Q: How does a helical binder grip a site that mixes greasy side chains and exposed backbone with charged groups? The target is an S1/P1 nuclease from Alistipes: MPGGNYVPTPEGDAMTFLDDCIAKVEDYRNQNDSTVTVSIRFIVHLVGDMHCPGHVKYPWYKSFKFTLSGKEYGLHNYWDEWALTLSNKWHYLEYGHQLDRCSKREKRDIAEGTPRDWLADSARECRVIYDWTKAGQTLSYEESRDFIIFSYEFAEAQVLKAGYRLAALLNRLFG

The starting binder, a 68-residue minibinder, is our first baseline: MKFDDLARPIINLFMRILQIKRKFSEEVEEKKESGEFDEETLEKLREKAWEEIDKAEDEFISSVLKKF

Here is the predicted structure of the unmutated complex.
Amino acid sequence: MPGGNYVPTPEGDAMTFLDDCIAKVEDYRNQNDSTVTVSIRFIVHLVGDMHCPGHVKYPWYKSFKFTLSGKEYGLHNYWDEWALTLSNKWHYLEYGHQLDRCSKREKRDIAEGTPRDWLADSARECRVIYDWTKAGQTLSYEESRDFIIFSYEFAEAQVLKAGYRLAALLNRLFG
Amino acid sequence: MKFDDLARPIINLFMRILQIKRKFSEEVEEKKESGEFDEETLEKLREKAWEEIDKAEDEFISSVLKKF
């Protein structure tokens, strides 16, 4: 059977694993330092990954290909590698300052909830991508231009949400 | 600890990781185009990317832990 289950972001063992990592960090007084450090690393990885559109899995994602500006892309590699980096806007050290524009209330609203709530939000938001691209589609010149602008803005919003959510989580664990 | 003191470094870290992943993909494409691409070369490139990501994360974690 094809592994075509609809999986919006990491789920199952990944979310249980995230829960375990969080519990270990909460229990740091009874854990050795290396276990806590490794657990923090996995928390960072998993929270970041759930906000990457390429990690939203639909039943057909392995065969999903589309053509943009004469180059063929898979769903995963476009969003992991190209969507944010095509612009070469800033050095990576500038993005936090440049993207952090939300009000205090907006930050609180974005960071509200649990990692499972964040995963569900990411899955819901990523569905809009399929309004732009379909398997096997070749986008016109104008569609490619518009898609690149859309994908850049969408991916920036996801990175921003990941930043606020992980910051809130780490503040809860260490504050 | 202030919310902004963590969010901005986290965003910077995520962008650094994305740029490392792009660099890995560009290197893979270069090797494929040159005809020098095999499984050993892919694994070397993947390990290099993992090491760079691990370093970026370790620097972030060390910085955060100093503040707490």

A: It has to cover nonpolar surface while leaving polar groups with partners or water. All structures and binding effects here are computed; no binder has been made or tested.

Q: Take Ile10Tyr/Phe68Trp. The binder's Ile10 touches target Gly163, Leu166 and Ala167, and its Phe68 touches target Phe174. Gain or loss?

A: A wash, as predicted. Tyr10 hydrogen-bonds to the target backbone at Val44 and Gly48, and Trp68 to target Asp33. Binder Phe14, Phe60 and Leu65 lose nonpolar contacts, which may offset that.

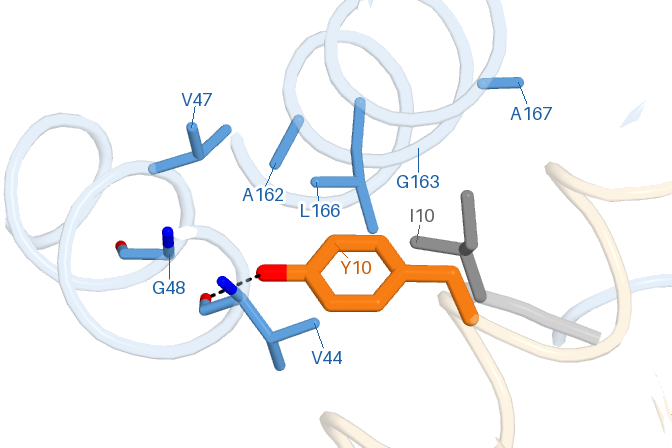
Ile10Tyr near Val44, Gly48 and Leu166, with the old side chain gray, the new one orange and target residues blue. Only one of the repeated predictions is pictured each time, with dashes for its possible hydrogen bonds; the discussion ignores those that don't recur across predictions.

Q: In Glu29Gln/Asp58Gly, Glu29 has no steady contact, while Asp58 forms a salt bridge with target Arg41. Improvement or regression?

A: Neither; it is predicted to perform on par. Gln29 stays unengaged and Gly58 hardly reaches Arg41. The bridge seems dispensable, perhaps because binder Asp54 and Glu57 also pair with that arginine.

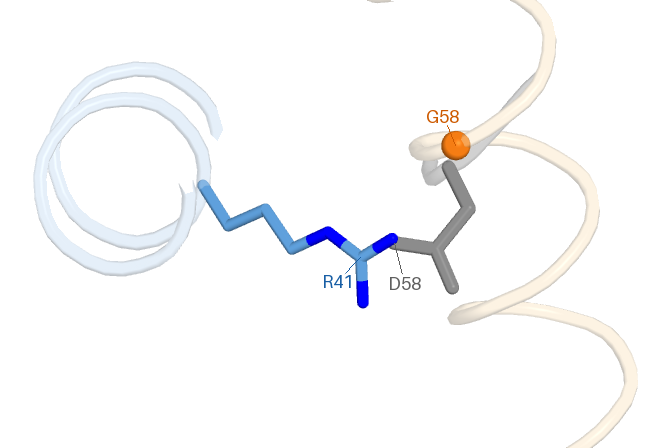
Asp58Gly beside target Arg41.

Q: Lys2 grazes target Asn171, and Phe68 meets target Phe174. What does Lys2Pro/Phe68Asn do to affinity?

A: Predicted affinity holds steady. Pro2 still grazes Asn171, Asn68 still meets Phe174, and binder Val64 joins it there. This end apparently needs no aromatic ring.

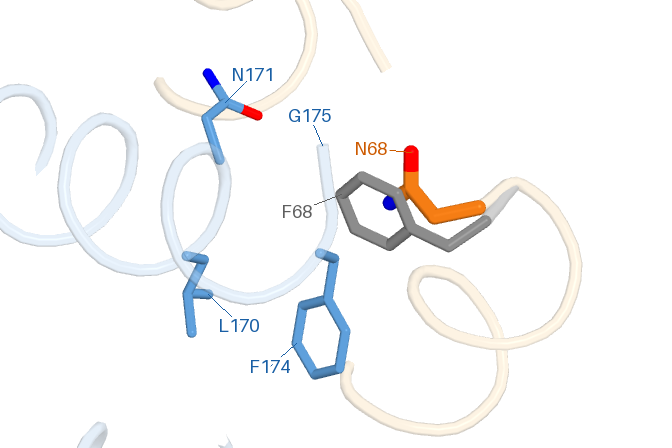
Phe68Asn near target Leu170, Asn171 and Phe174.

Q: Characterise Phe3Arg/Ile61Trp. Phe3 rests against target Lys107, Tyr164, Ala167 and Ala168, and Ile61 against target Thr37, Ile40 and Arg41.

A: Neutral in the model. Arg3 trades that packing for a backbone hydrogen bond with target Asn171. Trp61 reaches target Val44 and Leu170, while binder Phe60 loses Leu170. Gains and losses may cancel.

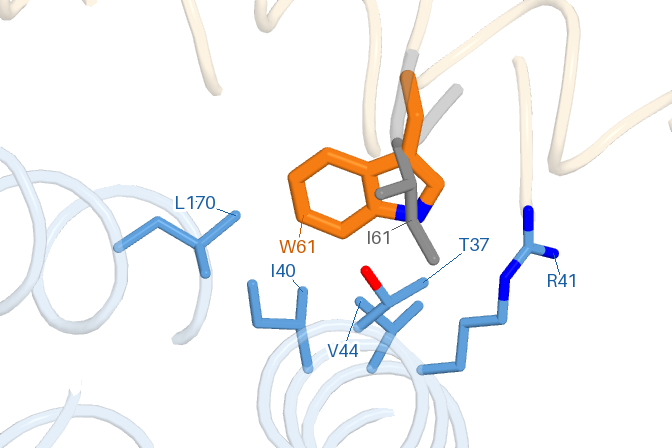
Phe3Arg's partner edit, Ile61Trp, among target Ile40, Val44 and Leu170.

Q: Does Glu29Asp/Ile61Val, at the unengaged Glu29 and the Ile61 beside target Thr37, Ile40 and Arg41, strengthen binding?

A: No, computed binding stays about the same. Asp29 makes no steady contact, and Val61 keeps isoleucine's partners. Position 61 seems to tolerate nonpolar side chains of quite different sizes.

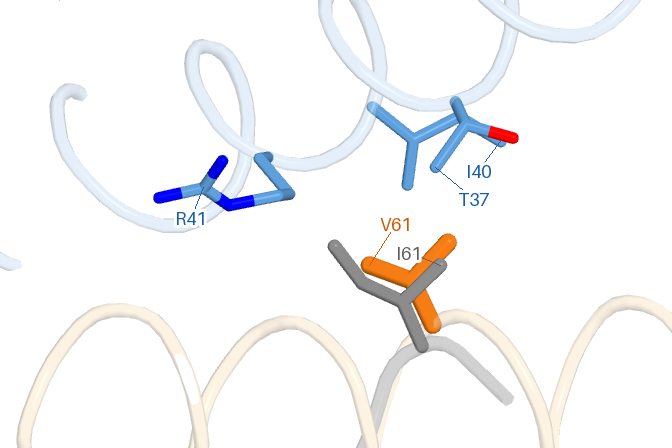
Ile61Val beside target Thr37, Ile40 and Arg41.

Q: Consider Ile11Lys/Arg22Glu. Ile11 nestles among target Tyr95, Gly96, Val159 and Leu160, and Arg22 brushes target Thr85 and Asn88. Gain or loss?

A: A predicted loss, so the baseline stays. Lys11 hydrogen-bonds to target Tyr164 and the Leu99 backbone but leaves Tyr95 and Val159; Glu22 hydrogen-bonds to Asn88. Stripping water from a charge in this nonpolar patch may cost more than those bonds repay, though Glu22 could contribute.

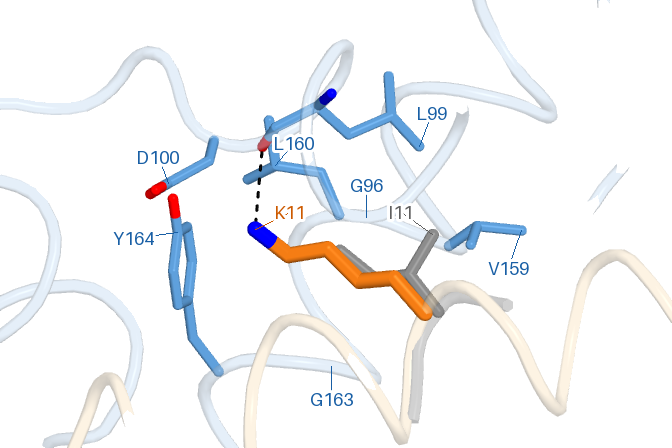
Ile11Lys among target Leu99, Leu160 and Tyr164.

Q: In Ile10Trp/Asn12Lys, Ile10 lies against target Gly163, Leu166 and Ala167, while Asn12 hydrogen-bonds to the target backbone at Leu93 and Gly96. Improvement or regression?

A: The prediction puts it on par. Trp10 reaches target Gly48 and Ala162, which binder Phe14 gives up, so the ring seems to replace packing more than add it. Lys12 touches target Tyr92 and Leu93 without asparagine's hydrogen bonds.

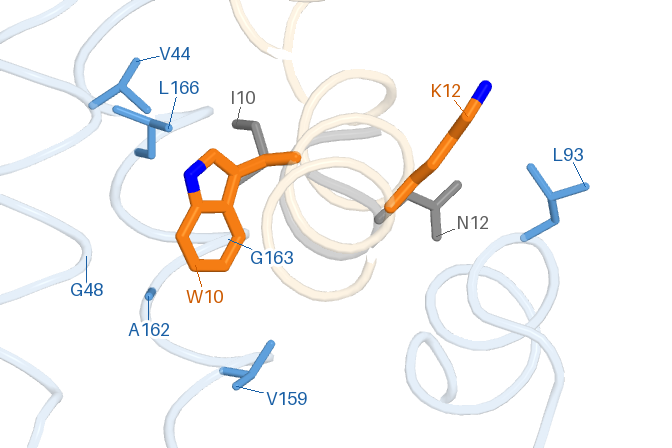
Ile10Trp/Asn12Lys with target Gly48, Leu93, Ala162 and Leu166.

Q: What does Ile11Arg/Phe68Asn do to affinity, given Ile11's place by target Tyr95, Gly96, Val159 and Leu160, and Phe68's by target Phe174?

A: It lowers predicted affinity sharply and is set aside. Arg11 gains a salt bridge to target Asp100 and hydrogen bonds to the Gly96 and Leu99 backbone, but loses Tyr95. Asn68 scarcely meets Phe174. Since Phe68Asn was tolerated alongside Lys2Pro, a partly buried charge at 11 is the likelier cause.

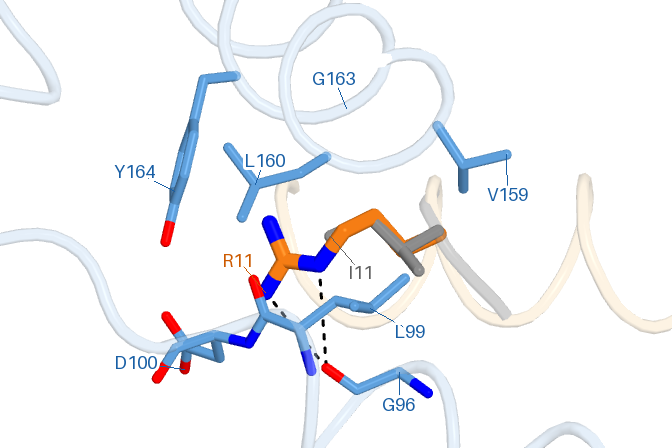
Ile11Arg among target Gly96, Leu99, Asp100 and Leu160.

Q: Characterise Leu18Arg/Glu57Tyr. Leu18 just reaches target Leu84; Glu57 forms a salt bridge with target Arg41 and a hydrogen bond with target His45.

A: Favourable: predicted binding improves, and this becomes the baseline. Arg18 lies along target Asp80 and Leu84. Tyr57 keeps the His45 bond, rests against Arg41 and adds target Val44. Binder Phe14 also gains Val44, and binder Lys21 pairs with Asp80. Fuller coverage of both patches may explain it, but neither edit is isolated.

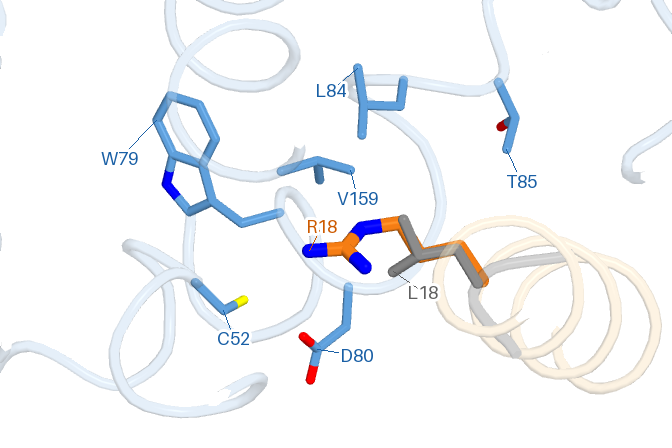
Leu18Arg near target Cys52, Asp80 and Leu84.

Q: Arg16 hydrogen-bonds to target Tyr92, and Ser25 to target Glu81. Does Arg16His/Ser25Thr strengthen binding?

A: No, modelled binding barely moves. His16 touches Tyr92 without the hydrogen bond, suggesting that bond matters little. Thr25 keeps a hydroxyl and the link to Glu81.

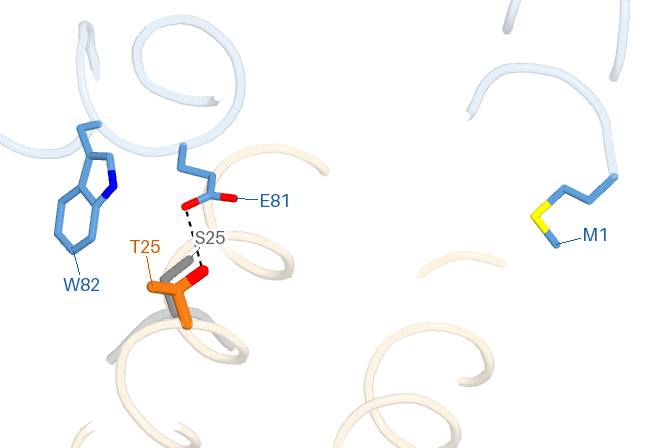
Ser25Thr beside target Glu81 and Trp82.

Q: In Arg18Phe/Glu26Lys, Arg18 contacts target Asp80 and Leu84, and Glu26 skims target Trp82. Gain or loss?

A: Seemingly a wash, by the prediction. Phe18 adds target Glu81 and Trp82, and Lys26 still skims Trp82. Binder Arg22 loses a hydrogen bond to the target's Thr85 backbone, and Tyr57 some contact with target His45. Position 18 apparently needs no positive charge.

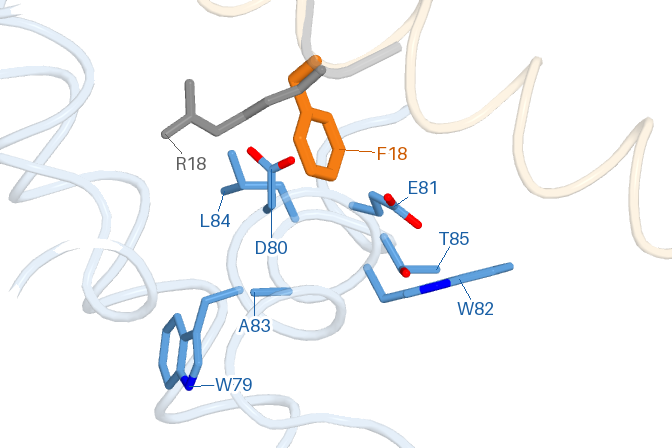
Arg18Phe near target Asp80, Glu81, Trp82 and Leu84.

Q: Is Gln19Ile/Arg46Met an improvement or a regression? Gln19 only brushes target Thr85, Asn88, Trp90, Tyr92 and Tyr95, and Arg46 has no steady partner.

A: Neither, as computed. Ile19 settles against Tyr92, and Met46 stays unengaged. Simply making position 19 nonpolar appears insufficient.

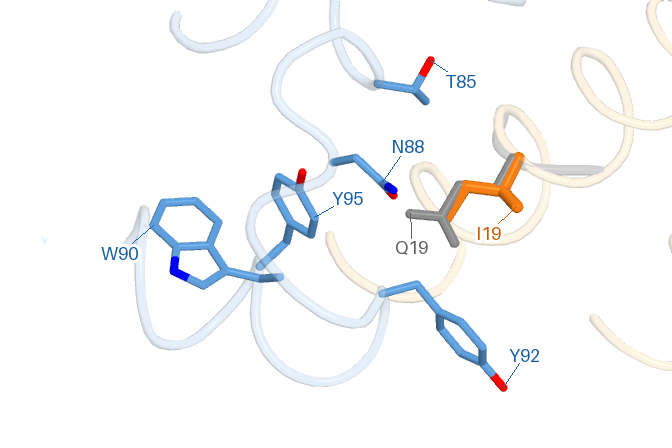
Gln19Ile near target Trp90, Tyr92 and Tyr95.

Q: Met15 touches target Leu84, Tyr92 and Tyr95, beside those loose Gln19 contacts. What does Met15Ala/Gln19Phe do to affinity?

A: It raises predicted affinity, giving a new baseline. Ala15 keeps both tyrosines, Phe19 sits against them and target Thr85, and binder Arg22 gains a hydrogen bond to target Asn88. Positions 15 and 19 are a helical turn apart, so alanine may make room for the ring; their separate contributions are unknown.

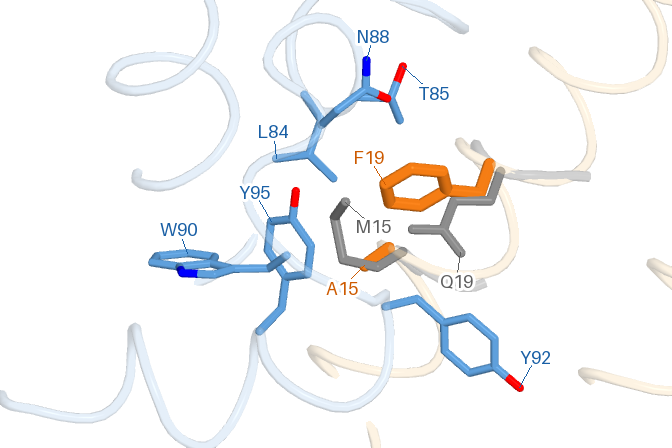
Met15Ala/Gln19Phe with target Thr85, Tyr92 and Tyr95.

Q: Characterise Ile11Met/Lys23Asp. Ile11 still adjoins target Tyr95, Gly96, Val159 and Leu160, while Lys23 has no steady contact.

A: Neutral: predicted binding is essentially unaltered. Met11 leaves Tyr95 and reaches target Leu99, Gly163 and Tyr164; Asp23 stays unengaged. Lysine and arginine also left Tyr95, so their charge looks a better explanation for those losses than that missing contact.

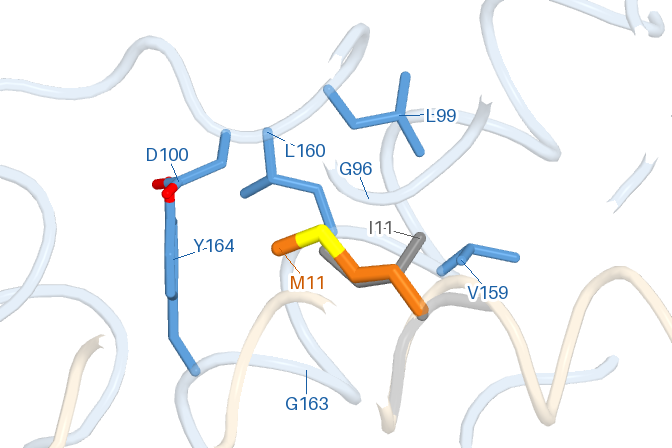
Ile11Met among target Leu99, Val159, Leu160 and Tyr164.

Q: Asn12 hydrogen-bonds to the target backbone at Leu93 and Gly96, and Ala15 touches target Tyr92 and Tyr95. Does Asn12Phe/Ala15Leu strengthen binding?

A: No, predicted binding weakens, and the baseline stands. Phe12 covers target Tyr92, Leu93, Gly96 and His97 without those bonds. Leu15 trades Tyr92 for target Val159, and binder Ile11 loses Tyr95. Lys12 also lacked the bonds without evident cost, so crowding near Phe19, or a ring shielding unpaired backbone groups, is more plausible. The contacts don't settle which.

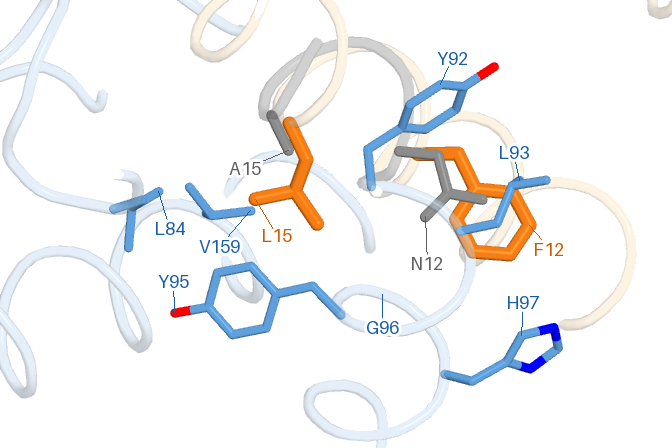
Asn12Phe/Ala15Leu with target Tyr92, Leu93, Tyr95 and Gly96.

Q: Which design comes out best overall?

A: The one carrying Met15Ala/Leu18Arg/Gln19Phe/Glu57Tyr, with a confidently modelled interface and better predicted binding than the start: MKFDDLARPIINLFARIRFIKRKFSEEVEEKKESGEFDEETLEKLREKAWEEIDKAYDEFISSVLKKF

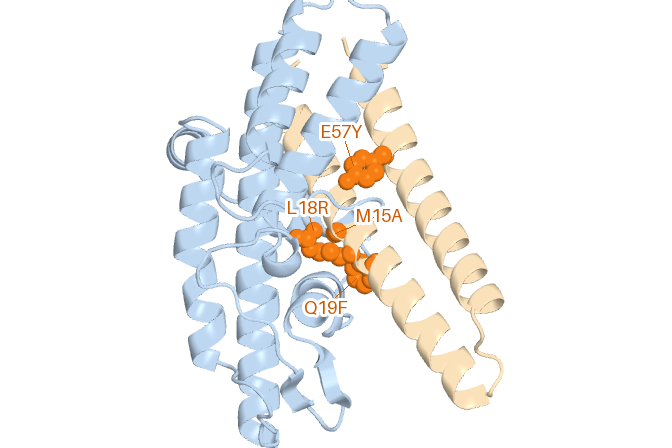
The final complex, with the target pale blue, the binder pale orange and the side chains that differ from the start as orange spheres.

Q: What does this target want from a binder?

A: The predictions favor a nonpolar stripe on the first helix, where binder Phe3, Leu6, Ile10, Ile11 and Phe14 cover the target helix running from Val159 to Leu170. Position 11 appears most demanding: isoleucine or methionine suits it, while positive charge is best avoided even when it brings hydrogen bonds.

At target Tyr92 and Tyr95, they favor a small residue at binder position 15 paired with an aromatic at 19, and disfavor enlarging 12 and 15 together. Arginine or phenylalanine at 18 serves beside target Asp80 and Leu84. On the second helix, the favored design has Tyr57, whose ring and hydroxyl suit target Val44 and His45, and a nonpolar residue at 61. Extra bulk at 10, 61 or 68 brings no predicted benefit in these combinations, perhaps because it takes over contacts that neighbouring binder residues already make.